# Covering a Greasy Face of the Toxin HicA

## The face of HicA

Let's begin with the surface we want to cover. On HicA, the toxin half of a bacterial toxin-antitoxin pair, greasy and aromatic side chains from two helices sit beside a proline-rich loop, with a few charges among them. The binder is a nanobody, which reaches its target mainly through three loops, CDR1, CDR2 and CDR3. Every structure and every outcome in this talk comes from computation, and none has been measured.

Target, HicA: MKEITEDIAMLQQRIASIKFNELVRICDRWFGNPRINGGSHRVYAMPWPGDPRVNIQQGRGNTAKAYQVKQVIDALSRLEGQHGSA

Starting binder: QVQLVETGGGLVQAGGSLRLSCAASGSLSSIKWMGWFRQAPGKEREFVATIMLLIGSTYYADSVKGRFTISRDNGKNMVYLQMHSLKPEDTAIYYCAAADDAGVYKEDYVEYWGQGTQVTVSS

The predicted pose of the binder on its target:
Amino acid sequence: MKEITEDIAMLQQRIASIKFNELVRICDRWFGNPRINGGSHRVYAMPWPGDPRVNIQQGRGNTAKAYQVKQVIDALSRLEGQHGSA
Amino acid sequence: QVQLVETGGGLVQAGGSLRLSCAASGSLSSIKWMGWFRQAPGKEREFVATIMLLIGSTYYADSVKGRFTISRDNGKNMVYLQMHSLKPEDTAIYYCAAADDAGVYKEDYVEYWGQGTQVTVSS
């Protein structure tokens, strides 16, 4: 619970600067094992159809691409907001 | 390896309630999601509900939203499906499902299946 909130907050502060390997660790933690396309392109299945989707690819200088970090933030935020039924 | 065993199926009148249980055993660190699918006679198996074991996030098929509640008891590795306002169209074999992948609403992503428990809703 707190861990997912902390991951979202960290990503929001580091959209342009997060290292790719850190983003991978977060995605593996919450979404499971990705499909690997082209050696470096990681595609994660979501528990919902359609968007947000999570596809991540290493950027220059071992950074993540900002729009992909934003996609991860959106997906984690949706996951966090879908706690069990009342 | 993970083994899943469902219980709680039975015959119930329309408008009634049932609670299904799924007990998981084995290498539980290999799964993040548990859930339920169902298969009515002559139909394809369809997604019902899923829950993320770590944080309790839930997702439901539109046909059951508001009537069914999925929940968990990680202390005994149990997942429950509380069904209310049952309709004859809810009649099906209900299967417990588990996977590491978040895409568990699709049958192809399910890694482990239970044997199923029959739910029959009479009109």
């Amino acid at each position: 619970m707190k861990e997912i909130t902390e991951d979202i907050a960290m990503l929001q502060q580091r959209i342009a600067s997060i290292k790719f390997n850190e983003l991978v660790r977060i995605c593996d933690r919450w979404f499971g094992n990705p499909r690997i396309n082209g050696g470096s392109h990681r595609v994660y299945a979501m528990p919902w159809p359609g968007d947000p989707r999570v596809n991540i690819q290493q950027g220059r200088g071992n950074t993540a691409k900002a729009y992909q970090v934003k996609q991860v933030i959106d997906a984690l935020s949706r996951l966090e907001g879908q706690h069990g039924s009342a | 390896q993970v083994q899943l065993v469902e219980t709680g199926g039975g015959l119930v009148q329309a408008g009634g309630s049932l609670r299904l249980s799924c007990a998981a055993s084995g290498s539980l660190s290999s799964i993040k999601w548990m859930g339920w699918f169902r298969q009515a006679p002559g139909k394809e198996r369809e997604f019902v509900a899923t829950i993320m074991l770590l944080i309790g996030s839930t997702y439901y098929a539109d046909s059951v939203k508001g009537r069914f509640t999925i929940s968990r008891d990680n202390g005994k590795n149990m997942v429950y499906l509380q069904m209310h306002s049952l309709k004859p169209e809810d009649t099906a074999i209900y299967y417990c499902a588990a996977a590491d992948d978040a895409g568990v609403y699709k049958e192809d992503y399910v890694e482990y299946w239970g044997q199923g428990t029959q739910v029959t809703v009479s009109s």

On the target, Ile4, Trp30, Phe31 and Leu79 supply the helical grease, with Asp28 and Arg29 close by. Gly32, Asn33, Ala45, Met46, Pro47, Trp48 and Pro49 lie in loops, and Arg35 sits on a strand. A good partner should therefore offer hydrophobic surface, plus something polar for the arginines. The starting binder has no clear placement on HicA, so at first we can't say what its residues touch.

## CDR2 and CDR3 against the surface

Step 1 combines Leu54→Ile in the binder's CDR2 with Tyr105→Arg in its CDR3. The first is a change of shape between two greasy side chains; the second swaps an aromatic ring for a positive charge. The result is less likely to bind, by the model, and the baseline stays. No reliable contacts appear, but losing the ring at 105 may hurt on a surface this aromatic.

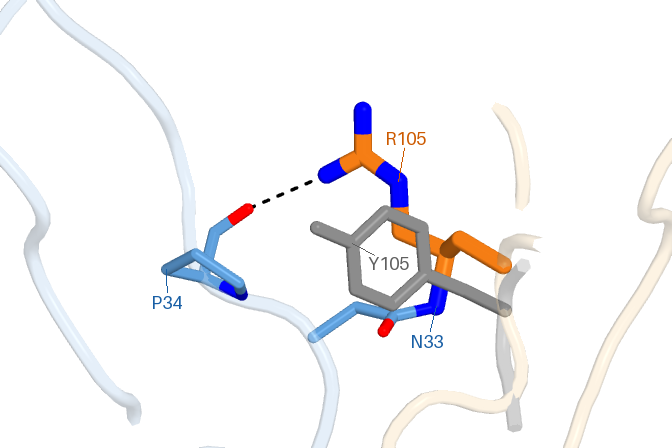
Close-up of Tyr105→Arg, with the old binder laid onto the new pose: old side chain gray, new one orange, and the target's Asn33 and Pro34 blue. Here and below, any dashes link polar atoms that lie close in one sampled model; the discussion ignores those that don't recur across predictions.

Step 2 returns to the baseline and makes Trp33→Gly in CDR1 plus Ile55→Leu in CDR2. One removes a large aromatic side chain altogether, while the other keeps the grease and moves the branch. By the score, this pair is inferior, and it is dropped. With no dependable placement before or after, the likeliest cost is the lost bulk of Trp33, though the leucine may share the blame.

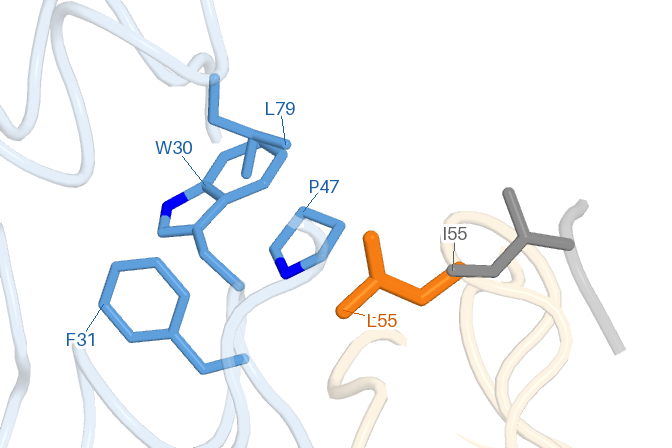
Close-up of Ile55→Leu, with the old binder laid onto the new pose and the target's Trp30, Phe31, Pro47 and Leu79 drawn.

Step 3 stays in CDR3 with Tyr105→Lys + Tyr109→Val. Two aromatic rings go; a flexible positive chain and a small greasy one replace them. The model rates the new design less likely to bind, so the baseline is unchanged. Its placement is still unclear. As with arginine, lysine at 105 gives up aromatic surface, which is a plausible cost.

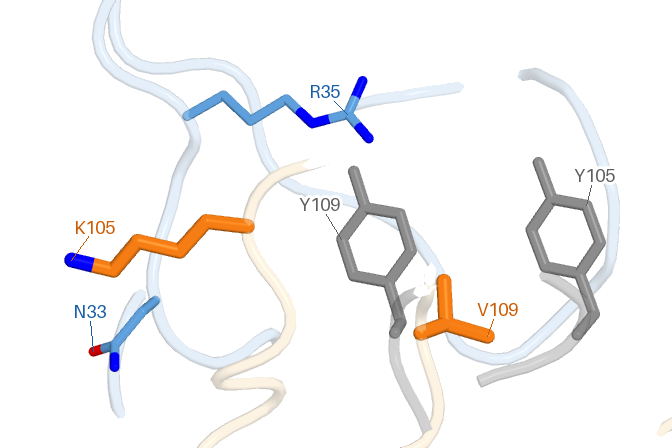
Close-up of Tyr105→Lys and Tyr109→Val, with the old binder laid onto the new pose and the target's Asn33 and Arg35 drawn.

Step 4 makes two small moves: Ser57→Gly in CDR2, which deletes a hydroxyl, and Gly103→Ala in CDR3, which adds a single methyl group. Small as they are, together they leave the design inferior by the score, and neither is kept. The model shows no trustworthy contacts that would explain why.

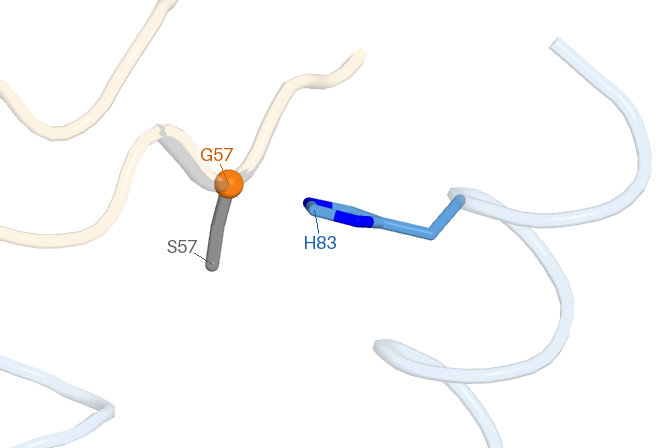
Close-up of Ser57→Gly, with the old binder laid onto the new pose and the target's His83 drawn.

## The middle of CDR2 and the turn of CDR3

Step 5 is a single substitution, Ile55→Val in CDR2, which trims one carbon from a greasy side chain. Less likely to bind, says the model, and the isoleucine stays in the baseline. Since this change stands alone, the loss belongs to it. The placement is too uncertain to show which contact suffers, but less greasy surface is a reasonable guess.

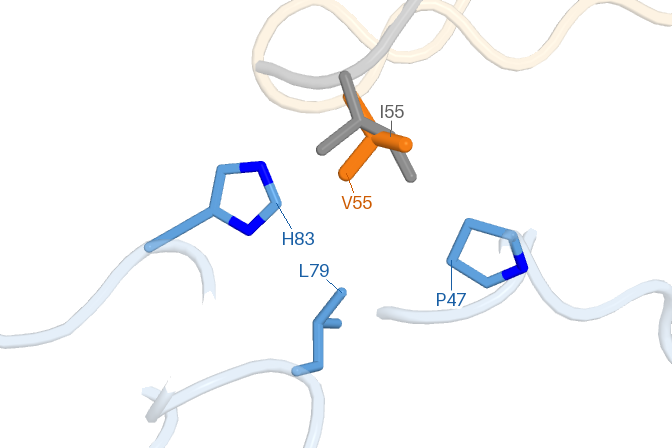
Close-up of Ile55→Val, with the old binder laid onto the new pose and the target's Pro47, Leu79 and His83 drawn.

Step 6 pairs Tyr59→Ile in CDR2 with Gly103→Val in CDR3. An aromatic ring becomes an aliphatic chain, and a residue with no side chain gains a branched one. This design too is inferior by the score, and the baseline holds. No clear contacts emerge, so the two changes can't be told apart; added bulk at 103 is one possible cause.

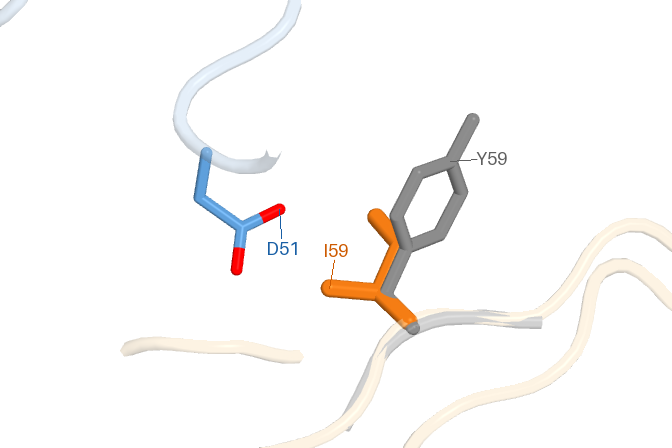
Close-up of Tyr59→Ile, with the old binder laid onto the new pose and the target's Asp51 drawn.

Step 7 keeps an aromatic at 59 but enlarges it, Tyr59→Trp, and joins it to Ser57→Arg, which puts a long positive chain in CDR2. The model finds the pair less likely to bind, and we go back to the baseline. The contacts remain unresolved. One reasonable suspicion is the new charge, since this face of HicA already carries arginines.

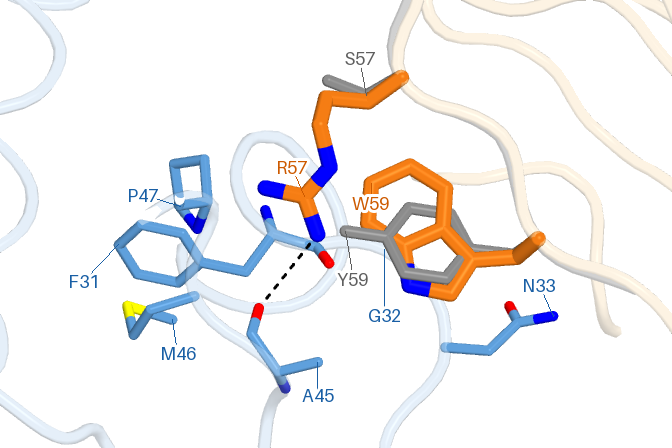
Close-up of Tyr59→Trp and Ser57→Arg, with the old binder laid onto the new pose and the target's Phe31, Asn33, Met46 and Pro47 among the residues drawn.

Step 8 combines Gly56→Ser in CDR2 with Tyr109→His in CDR3. The first adds a small hydroxyl; the second trades a phenol for a smaller, more polar ring. This design is superior by the score, and both substitutions enter the baseline. In the model, Ser56 just grazes the target's His83, and His109 just grazes its Ala45. Such light contacts don't explain the gain, and we can't divide the credit. What does change is that the binder now has a readable placement.

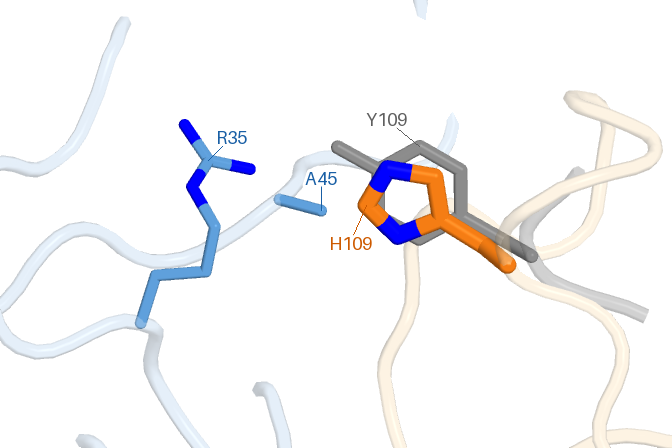
Close-up of Tyr109→His, with the target's Arg35 and Ala45 drawn.

## Between Trp30 and Ala45

Step 9 makes Leu54→Glu + Ser57→Leu in CDR2. In the baseline, Leu54 lies against the target's Trp30, while the Ser57 side chain hydrogen-bonds to the backbone of Leu79 and packs against Gln82. The new design is far less likely to bind, by the model, and it is discarded. The clear placement disappears with it. A negative charge is a poor replacement for grease against Trp30, which may be part of the trouble.

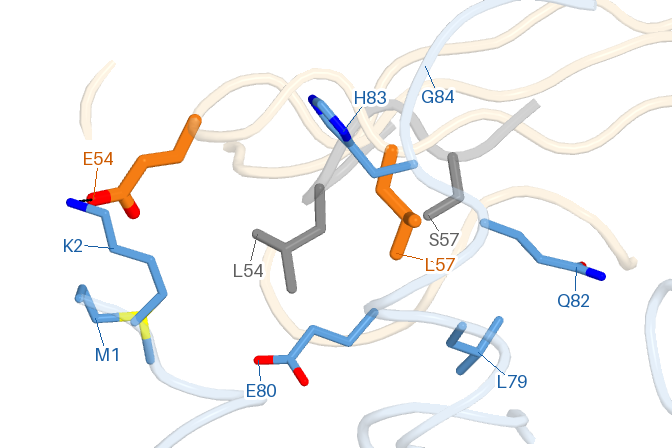
Close-up of Ser57→Leu and Leu54→Glu, with the target's Leu79, Gln82 and His83 among the residues drawn.

Step 10 tries Leu54→Ile again, now with Gly103→Phe in CDR3. Leu54 still covers the target's Trp30, and Gly103 skims Ala45 and Met46. By the score the outcome is much inferior, and the baseline stands. Neither new residue has a reliable contact. Gly103 sits close to the target, so a bulky phenylalanine there could be crowded, but the isoleucine may contribute as well.

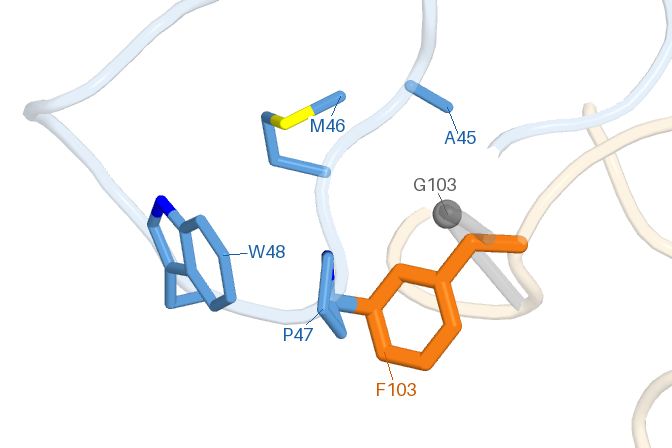
Close-up of Gly103→Phe, with the target's Ala45, Met46, Pro47 and Trp48 drawn.

Step 11 changes Ile55→Tyr in CDR2 and Ala102→Ser in CDR3. Ile55 packs against the target's Trp30 and Leu79. Ala102 nestles against Phe31, Met46 and Pro47, and its backbone hydrogen-bonds to the backbone of Phe31. The pair is less likely to bind, by the model, and isn't carried forward. The placement becomes unclear again. Both newcomers bring a hydroxyl into greasy surroundings, which probably doesn't help.

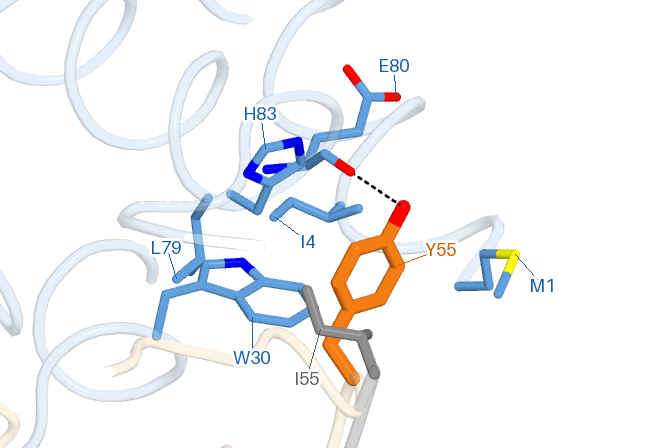
Close-up of Ile55→Tyr, with the target's Ile4, Trp30, Leu79 and His83 among the residues drawn.

Step 12 repeats the single substitution Ile55→Val, this time on the improved baseline, where Ile55 spans Trp30 and Leu79 of the target. By the score, valine is inferior here too, and isoleucine remains. Now we can see a likely reason: the shorter side chain keeps its packing on Trp30 but loses Leu79.

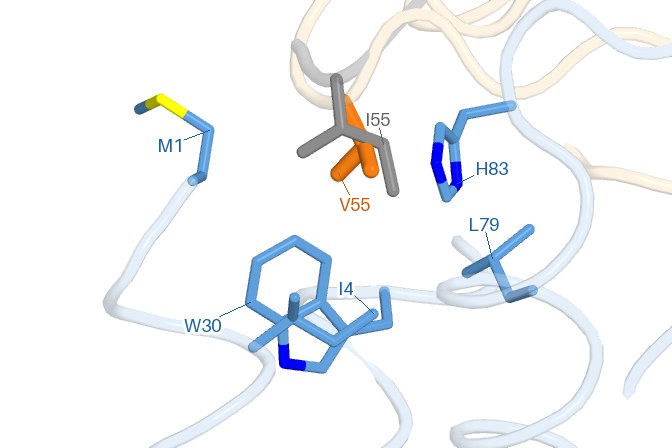
Close-up of Ile55→Val, with the target's Ile4, Trp30, Leu79 and His83 among the residues drawn.

Step 13 adds a partner to that valine: Ile55→Val + His109→Phe. His109, in CDR3, makes only light contact with the target's Ala45. The combination is much less likely to bind, by the model, and the baseline doesn't move. No dependable contacts survive at either position. Valine alone already costs something, but the pair can't tell us how much the phenylalanine adds, and the slight contact at 109 doesn't account for so large a drop.

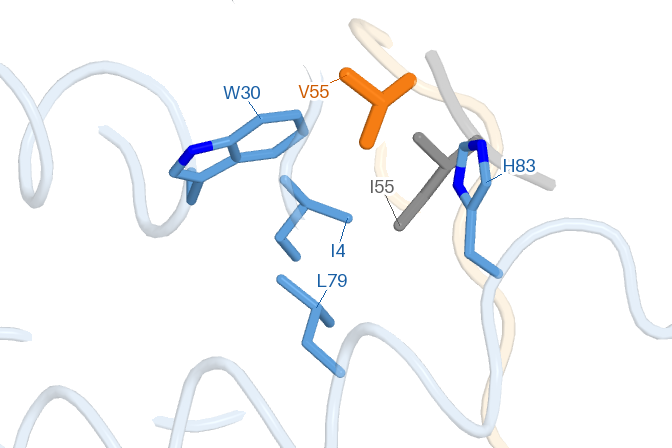
Close-up of Ile55→Val, with the target's Ile4, Trp30, Leu79 and His83 drawn.

## From Gly32 across to Gln82

Step 14 is Asp101→Thr in CDR3, on its own. Asp101 packs against the target's Gly32, and the substitution removes its negative charge. The score hardly moves, so the two designs are level and the aspartate is retained. Thr101 brushes Phe31, Gly32, Asn33 and Ala45, while the binder's Lys32 loses its packing on the target's Arg29. Broader but lighter contact may simply balance out.

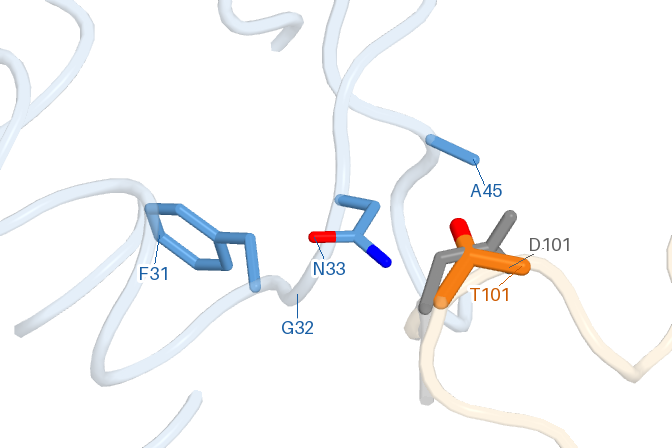
Close-up of Asp101→Thr, with the target's Phe31, Gly32, Asn33 and Ala45 drawn.

Step 15 makes Leu54→Pro + Thr58→Asn in CDR2. Leu54 packs on the target's Trp30, and Thr58 has a faint contact with Gln82. The model calls the result less likely to bind, and the baseline is kept. Neither new residue can be placed with confidence. Proline restricts the backbone and offers less greasy surface than leucine, so it may be the costlier change, though the pair leaves that open.

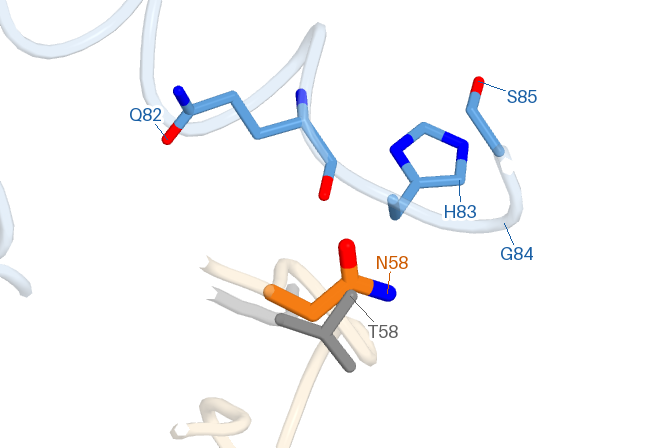
Close-up of Thr58→Asn, with the target's Gln82, His83, Gly84 and Ser85 drawn.

Step 16 brings back Ile55→Val, now with Val104→Gly in CDR3. Ile55 bridges the target's Trp30 and Leu79; Val104 has no lasting contact. This design is far superior by the score, and both substitutions join the baseline. Val55 packs on Ile4 and Trp30, and Gly104 lightly meets Pro47. Elsewhere, Met52 gains Pro47, and Ser57 gains packing on Leu79 and a hydrogen bond to Gln82. In exchange, Lys32 leaves Arg29, and Trp33 leaves Pro47 and Leu79. Valine alone lost twice, so it isn't sufficient by itself. Glycine's flexibility may let CDR3 settle differently, but that substitution was never tried alone.

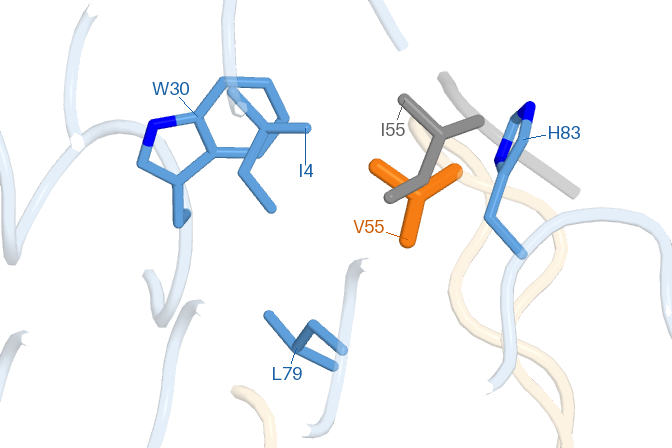
Close-up of Ile55→Val, with the target's Ile4, Trp30, Leu79 and His83 drawn.

## From Phe31 to Arg35

Step 17 is Ala102→Leu in CDR3, again by itself. The alanine packs against the target's Phe31, Met46 and Pro47, with its backbone bonded to that of Phe31. Leucine makes the design more likely to bind, by the model, and becomes part of the baseline. It keeps the packing on all three residues and adds Leu79, although the backbone bond is no longer seen. Asp100 now packs on Asn33 and His109 on Arg35, while Val55 loses Trp30 and Ser57 loses Leu79 and Gln82. The larger greasy side chain probably pays for those losses.

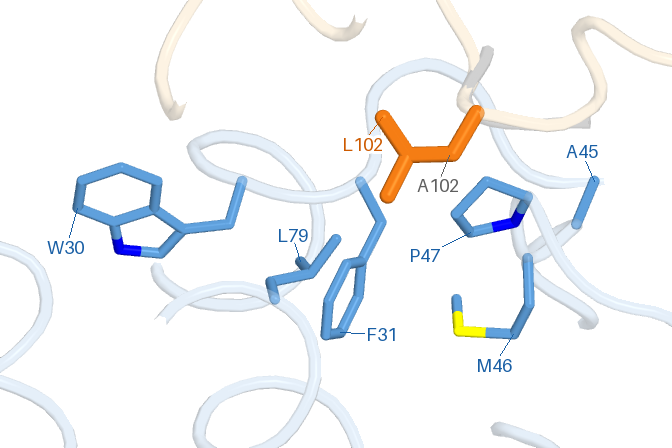
Close-up of Ala102→Leu, with the target's Phe31, Met46, Pro47 and Leu79 among the residues drawn.

Step 18 changes Asp100→His and His109→Tyr, both in CDR3. Asp100 packs on the target's Asn33 and shares a backbone-to-backbone hydrogen bond with it; His109 packs on Arg35 and hydrogen-bonds to it. By the score, the new design is far inferior, and neither substitution is adopted. The clear placement is lost. Tyrosine can also form hydrogen bonds, so polarity alone doesn't explain the fall, and the two changes remain entangled.

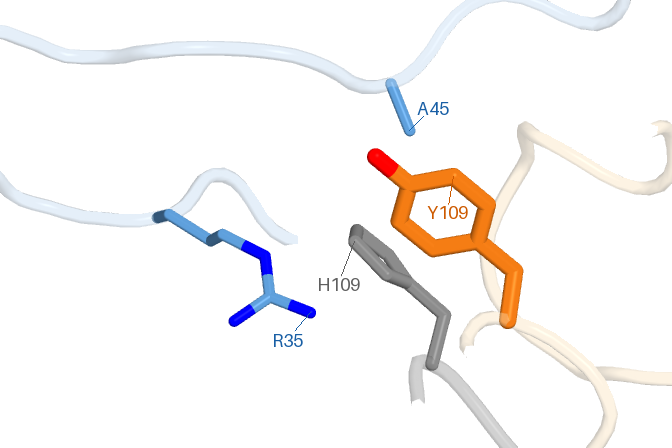
Close-up of His109→Tyr, with the target's Arg35 and Ala45 drawn.

## The assembled interface

The overall best is therefore the design from step 17, which carries Val55, Ser56, Leu102, Gly104 and His109. The model rates it far more likely to bind than the starting binder.

Best design: QVQLVETGGGLVQAGGSLRLSCAASGSLSSIKWMGWFRQAPGKEREFVATIMLLVSSTYYADSVKGRFTISRDNGKNMVYLQMHSLKPEDTAIYYCAAADDLGGYKEDHVEYWGQGTQVTVSS

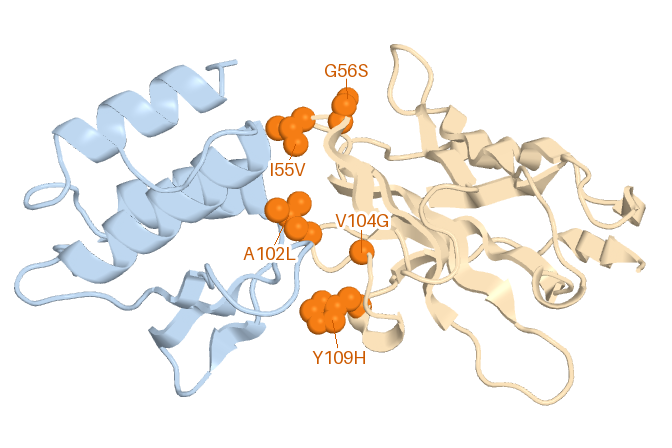
The whole final complex, with HicA in pale blue, the binder in pale orange and the side chains that differ from the start as orange spheres.

## What HicA wants from a binder

The predictions favor grease at the center. Leu102 has the clearest support, because it was tested alone: it covers Phe31, Met46, Pro47 and Leu79 of the target. Leu54 packs on Trp30, and isoleucine, glutamate and proline all lose there, though always alongside another change. Position 55 depends on context: valine loses alone, yet belongs to the best design together with Gly104.

Around the proline-rich loop, aromatic side chains look best. Tyr59 packs on Pro47 and Trp48, and Tyr105 on Pro47, Trp48 and Pro49, while Met52 adds to the cover on Pro47. Arginine and lysine at 105 both lose, as do isoleucine and tryptophan at 59, all in pairs.

At the polar edge, Arg35 favors a partner that can answer its charge. Asp108 forms a salt bridge with it, and His109 adds a hydrogen bond. Asp100 holds Asn33 through its backbone, while position 101 seems tolerant, at least of threonine.

As for what to avoid, the predictions speak against side chains at Gly103, where alanine, valine and phenylalanine all lose, and against charge at 54. Those warnings come from paired substitutions, so they are good first guesses to be tested singly.